Reading the interface of a minibinder on a thioesterase domain

A phenylalanine lies on an exposed sheet of the target, a thioesterase domain-containing protein from Alphaproteobacteria, with valines, threonines and arginines nearby. A 63-residue minibinder lays two helices across this surface. All structures and binding effects described here are predicted by computation, not measured in a laboratory.

Target sequence: MTSPAGFEQFVGPISYENSGDDLKLTFTIADHHLNGDGFLHGGMMMTLASAVLGQLARETAEGAETAPLSLNCDFVGPGRAGAAVVGTAEVTRRTRTVLFASAELRAGDQLMMTVTGVYRIGQKS

Starting binder: HPLTPKEIRKIFLENRIAQLERIAEYLKRIINDDDADDDDKDDAREILKYAIEQIEIHKAKIQ

Predicted complex (target, then binder):
Amino acid sequence: MTSPAGFEQFVGPISYENSGDDLKLTFTIADHHLNGDGFLHGGMMMTLASAVLGQLARETAEGAETAPLSLNCDFVGPGRAGAAVVGTAEVTRRTRTVLFASAELRAGDQLMMTVTGVYRIGQKS
Amino acid sequence: HPLTPKEIRKIFLENRIAQLERIAEYLKRIINDDDADDDDKDDAREILKYAIEQIEIHKAKIQ
């Protein structure tokens, strides 16, 4: 039995949708996701980045194990309560054992975060 | 006081270069590990070439 990690279920809901080879994440900012200044907590932004890239990596790996090697998150702009966040992710380079991917998090026209990630792909059984 | 957009862009580019450099170091460890599988070493060499190319591309964007 495989399900989203308890953490994603606890902080969510987070929804995923494929578009060709790309992956889309949607998430609505609620009050409990905010920092003390009323913006989406930076840790929650990083959580969304990790979520969309991790899901893309698992889908790309088609059953092989995946593990992150590095995530680089650049904080570009804020997210406000009630905003619908859209994360879009794509593979930028893949070999048998390594995956490079990138993602953006947006709320409407506001770019919130850009992300580059590198994942190790394990062997299939 | 506050960083200009150009300074921020430079920081973002430098961070991506640093990420690529750490990945390159990881890949070199695989290549140099006598116990590592030959297929994994070949794969690491392919990706190392890509990482080096990306480092060069990003450095060019800084200027």

That phenylalanine is the target's F100. Every target residue discussed is numbered 69 or higher, so lower numbers belong to the binder. Each variant is made from, and compared with, the best design so far, called the parent sequence.

Would Q19->L/D43->Y be a gain or a loss for binding? A large predicted loss, with no reliable bound structure. In the first helix, Q19 hydrogen-bonds to the target's S70 and T116; in the second, D43 bonds to T95, T97 and the backbone of the R96–T97 loop. Leucine cannot make such bonds and tyrosine is much bulkier than aspartate, so either could be responsible.

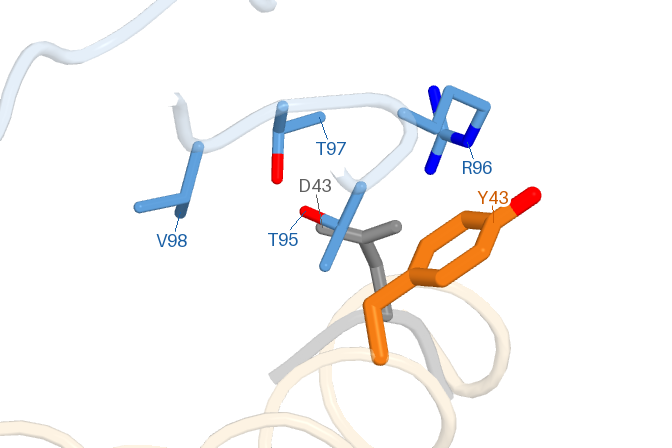
D43->Y beside target T95, R96, T97 and V98, with the old side chain gray, the new one orange and target residues blue. Throughout, dashed lines are the polar contacts of just the one model drawn; a bond that most other predictions lack is treated as absent in the text.

If D43->S/E46->L were the only difference from the parent sequence, would binding remain the same? No, it is predicted to fall sharply, leaving the binder's placement uncertain. Serine may be too short to reproduce the loop bonds of D43, while leucine cannot keep the salt bridge from E46 to the target's R93.

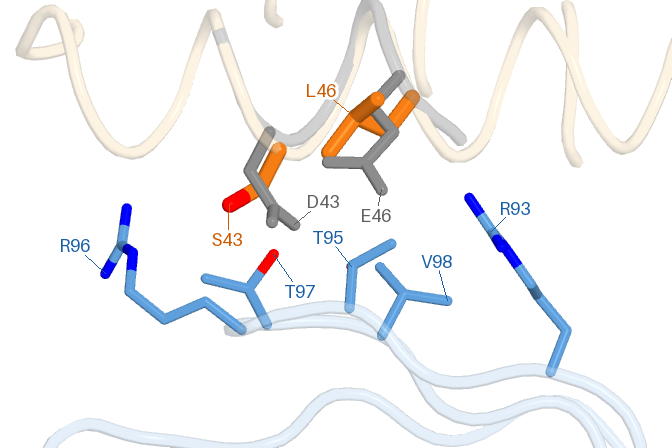
D43->S/E46->L laid onto the parent's pose, with target R93, T95, R96, T97 and V98.

Is F12->P/Y26->F affinity-enhancing, affinity-reducing or affinity-neutral? Strongly affinity-reducing in the prediction, and no dependable complex emerges. In the parent sequence, F12 rests against the target's D74 and Y26 against L69. Proline tends to break helices, which makes it a likelier cause than the loss of a tyrosine hydroxyl.

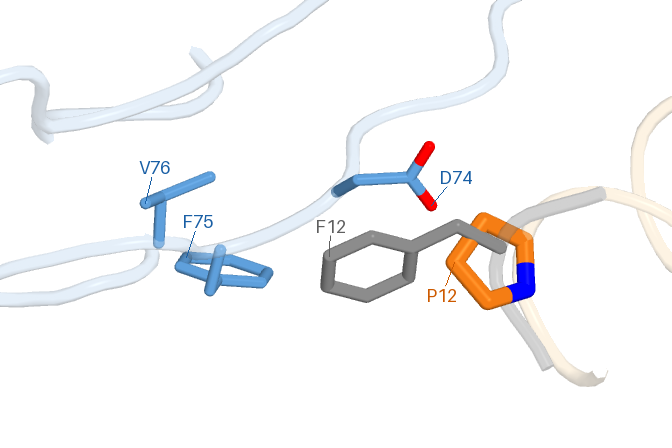
F12->P near target D74, F75 and V76.

What effect does I47->V/Y50->R have on affinity? Computed affinity drops steeply, with no clear binding arrangement. I47 lies against the target's T95, V98 and F100, and Y50 against R93 and F100. Valine would cover less of this patch, and arginine would bring a positive charge close to R93.

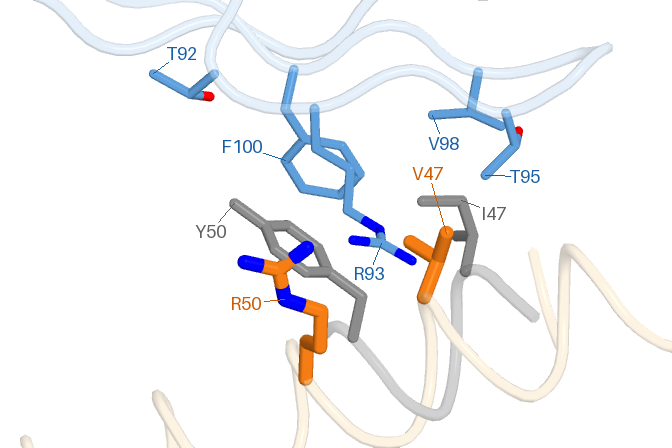
I47->V/Y50->R with target T92, R93, T95, V98 and F100.

Could F12->M/Y50->M give the binder a tighter hold? No, the modelled hold is far looser, and the binder cannot be placed with confidence. Flexible chains replace the rings that lay against the target's D74 and against R93 and F100. Hydrophobic character alone seems insufficient at one or both positions.

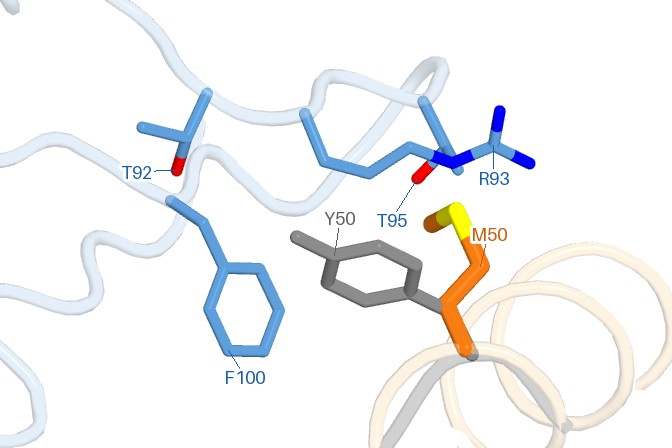
Y50->M laid onto the parent's pose, near target T92, R93, T95 and F100.

Would binding gain or lose from I47->N/H58->N? It is predicted to gain greatly, and this variant becomes the parent sequence. N47 keeps the isoleucine's packing against the target's T95, V98 and F100 while adding hydrogen bonds to R93 and T95. Elsewhere, I23 now reaches F100, although E46 loses its R93 salt bridge and T95 contact, and D43 its packing against R96. Position 58 has no lasting target contact in either form, so the gain probably comes from an amide suiting the polar rim of a hydrophobic patch, though neither replacement is tested alone.

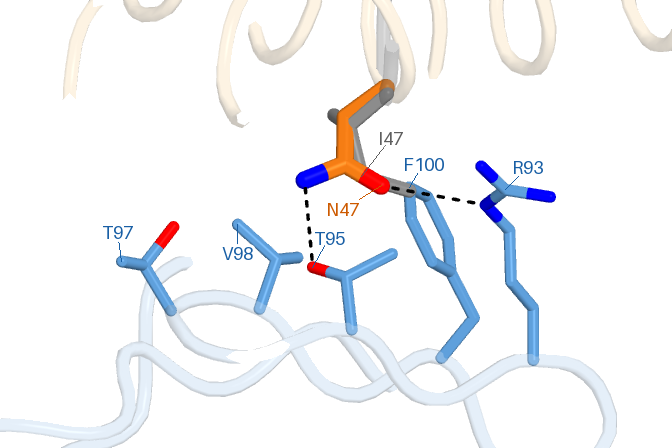
I47->N among target R93, T95, T97, V98 and F100.

With E46->A/Y50->W as the only difference, would binding stay the same? No, it is predicted to increase, and both replacements pass into the parent sequence. Position 46 only grazes the target's R93, before and after. Tryptophan retains the tyrosine's contacts with R93 and F100 and extends to T92, so its broader ring is a plausible source of the gain.

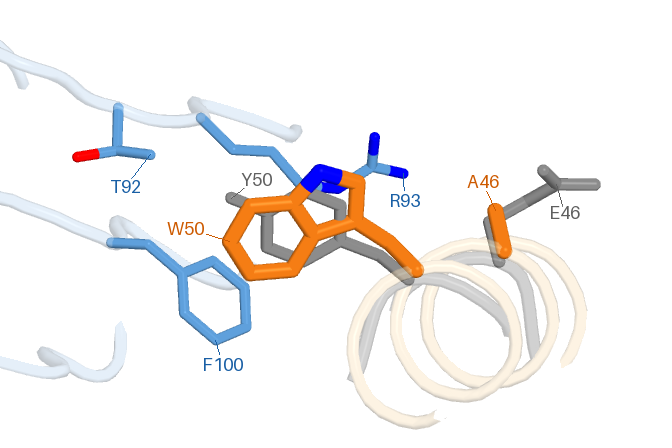
E46->A/Y50->W beside target T92, R93 and F100.

Does I23->Y/N47->L enhance affinity, reduce it or leave it alone? It greatly reduces predicted affinity, and no trustworthy complex remains. I23 fits against the target's L69, F100 and V118, where tyrosine may be too large. Leucine also forfeits the hydrogen bonds of N47, although the starting design docked without them.

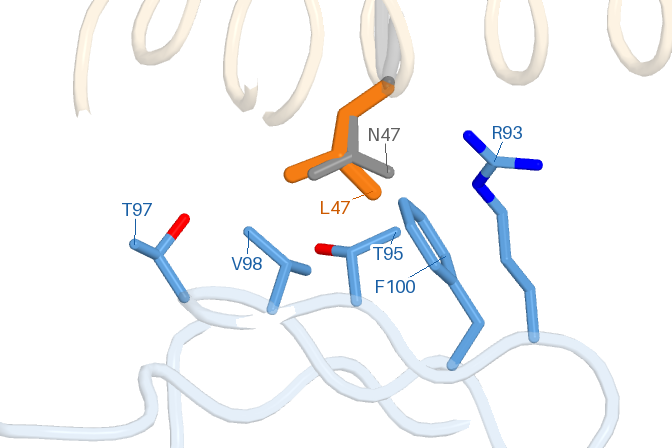
N47->L laid onto the parent's pose, with target R93, T95, T97, V98 and F100.

How does L27->I/W50->Y affect affinity? Predicted affinity decreases. The light touch of L27 on the target's V98 disappears, and Y50 keeps R93 and F100 but no longer reaches T92. A new salt bridge from the binder's R16 to D74 apparently does not make up the difference.

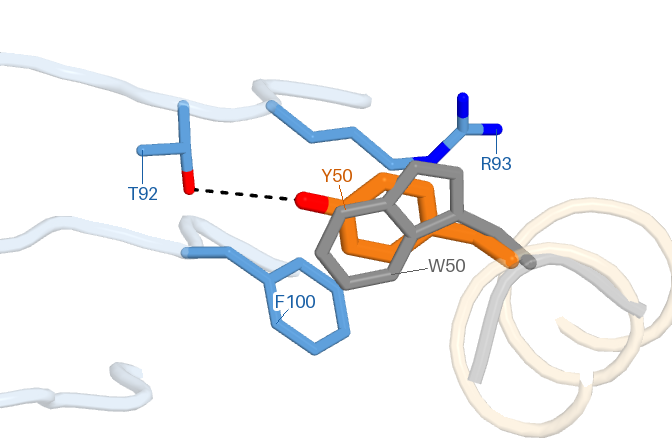
W50->Y against target T92, R93 and F100.

Could L27->V/D37->W tighten the binder's hold? No, a looser hold is expected. L27 and the loop residue D37 merely brush the target's V98 and R96, respectively, and neither successor keeps a steady contact. Such faint contacts explain little; valine, like isoleucine, may support the binder's helix less well than leucine.

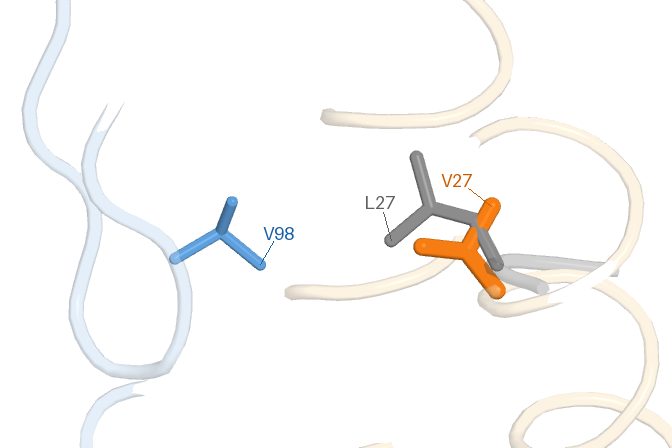
L27->V near target V98.

Would Q19->N/A46->E be a gain or a loss? A large loss in computed binding. Asparagine carries the same amide as glutamine on a chain one carbon shorter, and it only skims the target's S70, losing the hydrogen bonds to S70 and T116. Position 46 remains in marginal contact with R93, so the shorter reach at 19 is the likelier cause.

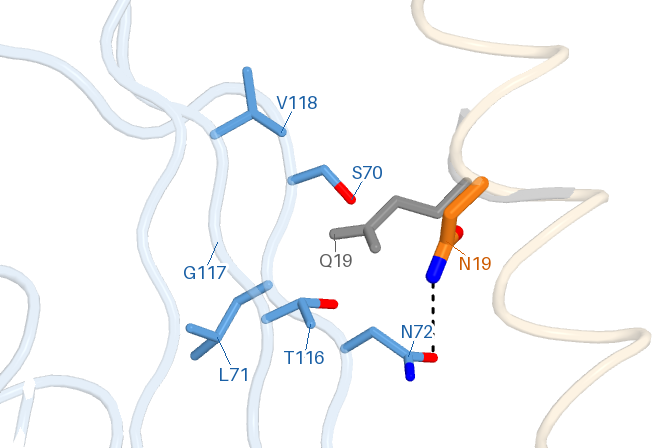
Q19->N with target S70, L71, N72, T116, G117 and V118.

If only D43->L/W50->F separated a variant from the parent sequence, would binding be unchanged? No, modelled binding falls a long way, with no convincing placement. Leucine resembles aspartate in shape but cannot hydrogen-bond to the target's T95, R96 or T97. Phenylalanine also offers less surface than the tryptophan that spans T92, R93 and F100.

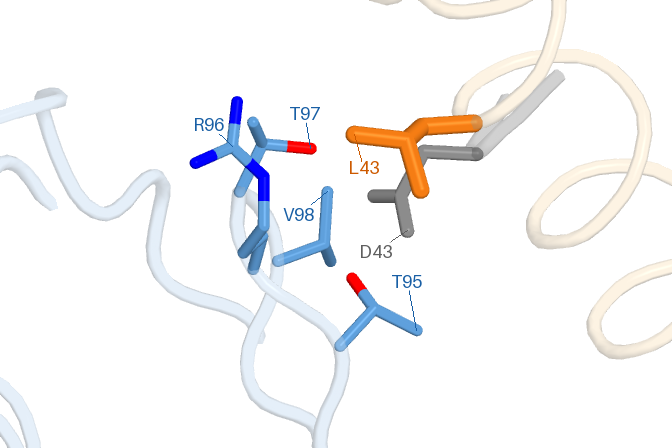
D43->L beside target T95, R96, T97 and V98.

Is I23->F/A46->V enhancing, reducing or neutral for affinity? Strongly reducing, by prediction. F23 touches the target's V98 and V118 but gives up L69 and F100, and the binder's L20 now meets F100 instead. V46, like alanine, hardly reaches R93. This suggests that a ring at 23 disturbs the way the first helix sits on the sheet.

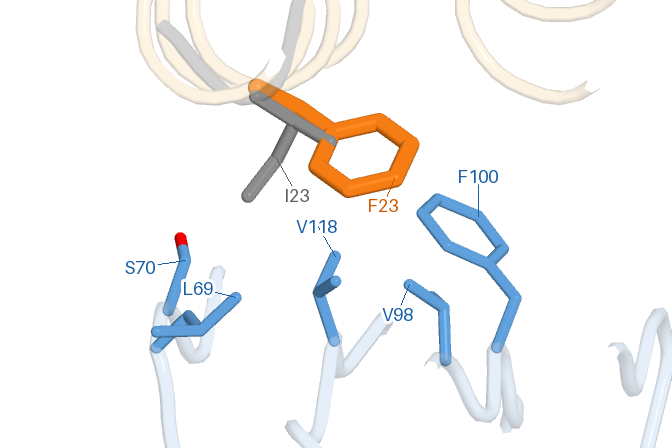
I23->F among target L69, S70, V98, F100 and V118.

What does F12->R/W50->Y do to affinity? It has no discernible predicted effect, and the parent sequence stays. R12 still lies against the target's D74 and adds a hydrogen bond to the backbone of F75. Meanwhile, Y50 lacks the T92 contact and D43 loses its bond to the R96 backbone. Gains and losses may cancel.

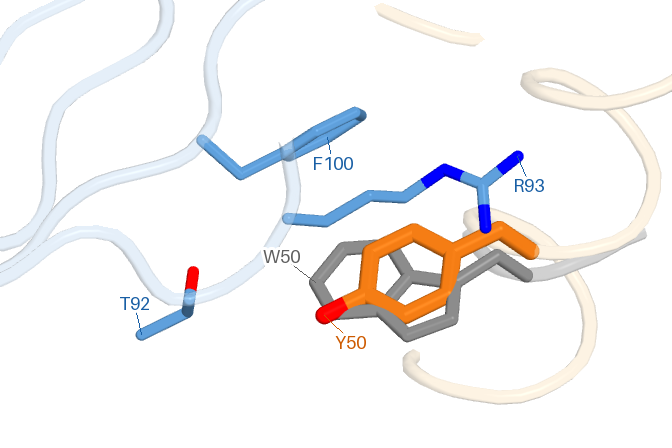
W50->Y with target T92, R93 and F100.

Might N15->Y/D43->N grip the target more tightly? No, the predicted grip is far weaker and the bound structure uncertain. N15 scarcely meets the target's N72, and tyrosine might crowd that spot. Asparagine at 43 preserves size but removes the charge and turns an accepting oxygen into a donor group, probably a poor match for the backbone around R96 and T97.

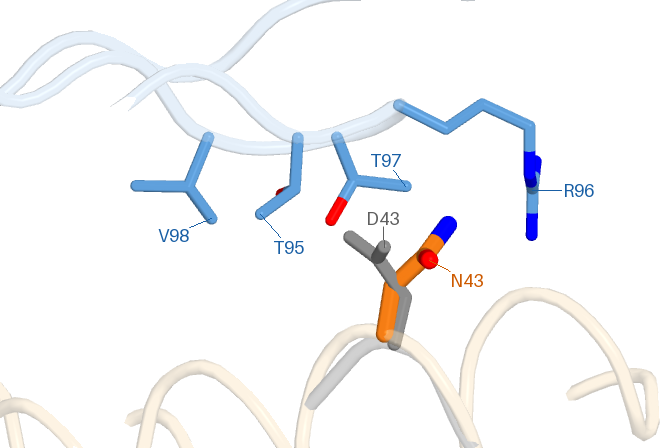
D43->N laid onto the parent's pose, with target T95, R96, T97 and V98.

Is A46->E/N47->A a gain or a loss for binding? Neither one in the prediction, so the parent sequence is kept. A47 still touches the target's V98 and F100 but lacks the hydrogen bonds to R93 and T95. E46 takes up those same partners, forming a salt bridge with R93 and resting against T95. It appears that either position can serve this polar rim.

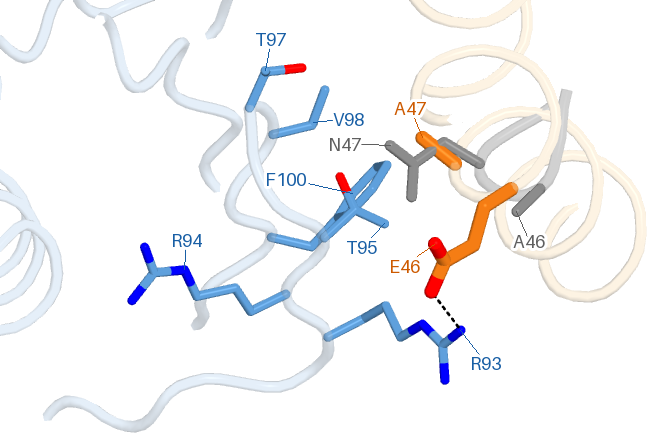
A46->E/N47->A near target R93, R94, T95, T97, V98 and F100.

Would binding remain the same with just Y26->F/W50->F? No, it is expected to decrease. F26 lies against the target's L69 as tyrosine did, whereas F50 holds R93 and F100 but falls short of T92. The contacts point to the smaller ring at 50, without excluding a role for the hydroxyl at 26.

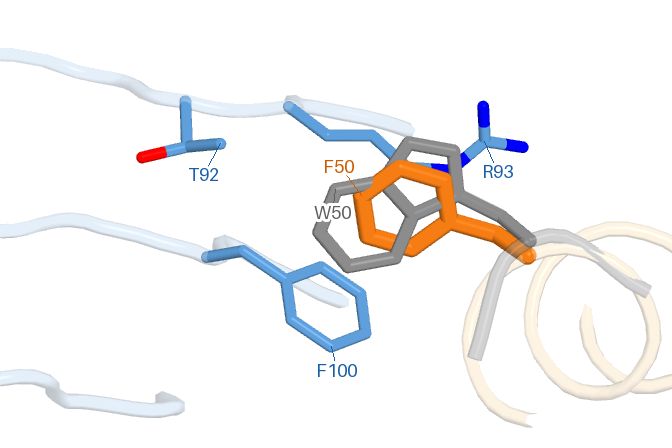
W50->F beside target T92, R93 and F100.

The best design overall carries E46->A/N47 in place of the original glutamate and isoleucine, together with Y50->W/H58->N. Its interface is modelled with confidence, and its predicted binding is far better than at the start.

Final binder: HPLTPKEIRKIFLENRIAQLERIAEYLKRIINDDDADDDDKDDARANLKWAIEQIEINKAKIQ

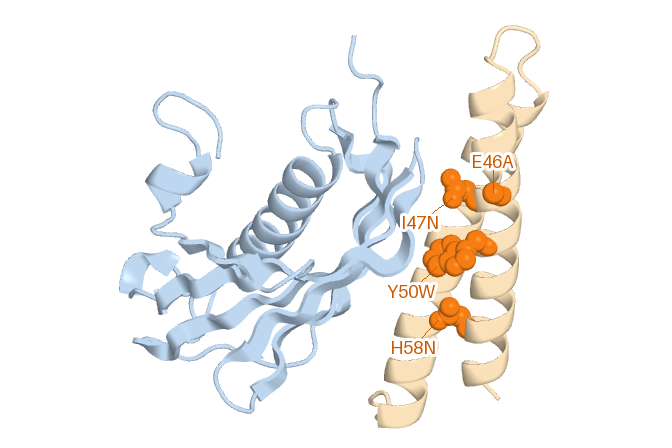
The whole final complex, with the target pale blue, the binder pale orange and side chains that differ from the start shown as orange spheres.

On the binder's first helix, the predictions favor a glutamine at 19, long enough to bond to the target's S70 and T116, and an isoleucine at 23 against L69, F100 and V118. Around them, R16 meets T116, Y26 covers L69, and phenylalanine or perhaps arginine at 12 lies against D74.

On the second helix, they favor aspartate at 43 for the target's T95–T97 segment, with D39 and D40 engaging R96, and a broad tryptophan ring at 50 across T92, R93 and F100. The target's R93 and T95 seem to want a polar partner, either asparagine at 47 or glutamate at 46 beside an alanine at 47.

Because the replacements come in pairs, lessons about single positions remain inferences. With that caution, the predictions argue against replacing D43, shortening Q19 or making it nonpolar, putting a ring at 23 or a proline in the first helix, exchanging L27 for isoleucine or valine, and shrinking or removing the ring at 50.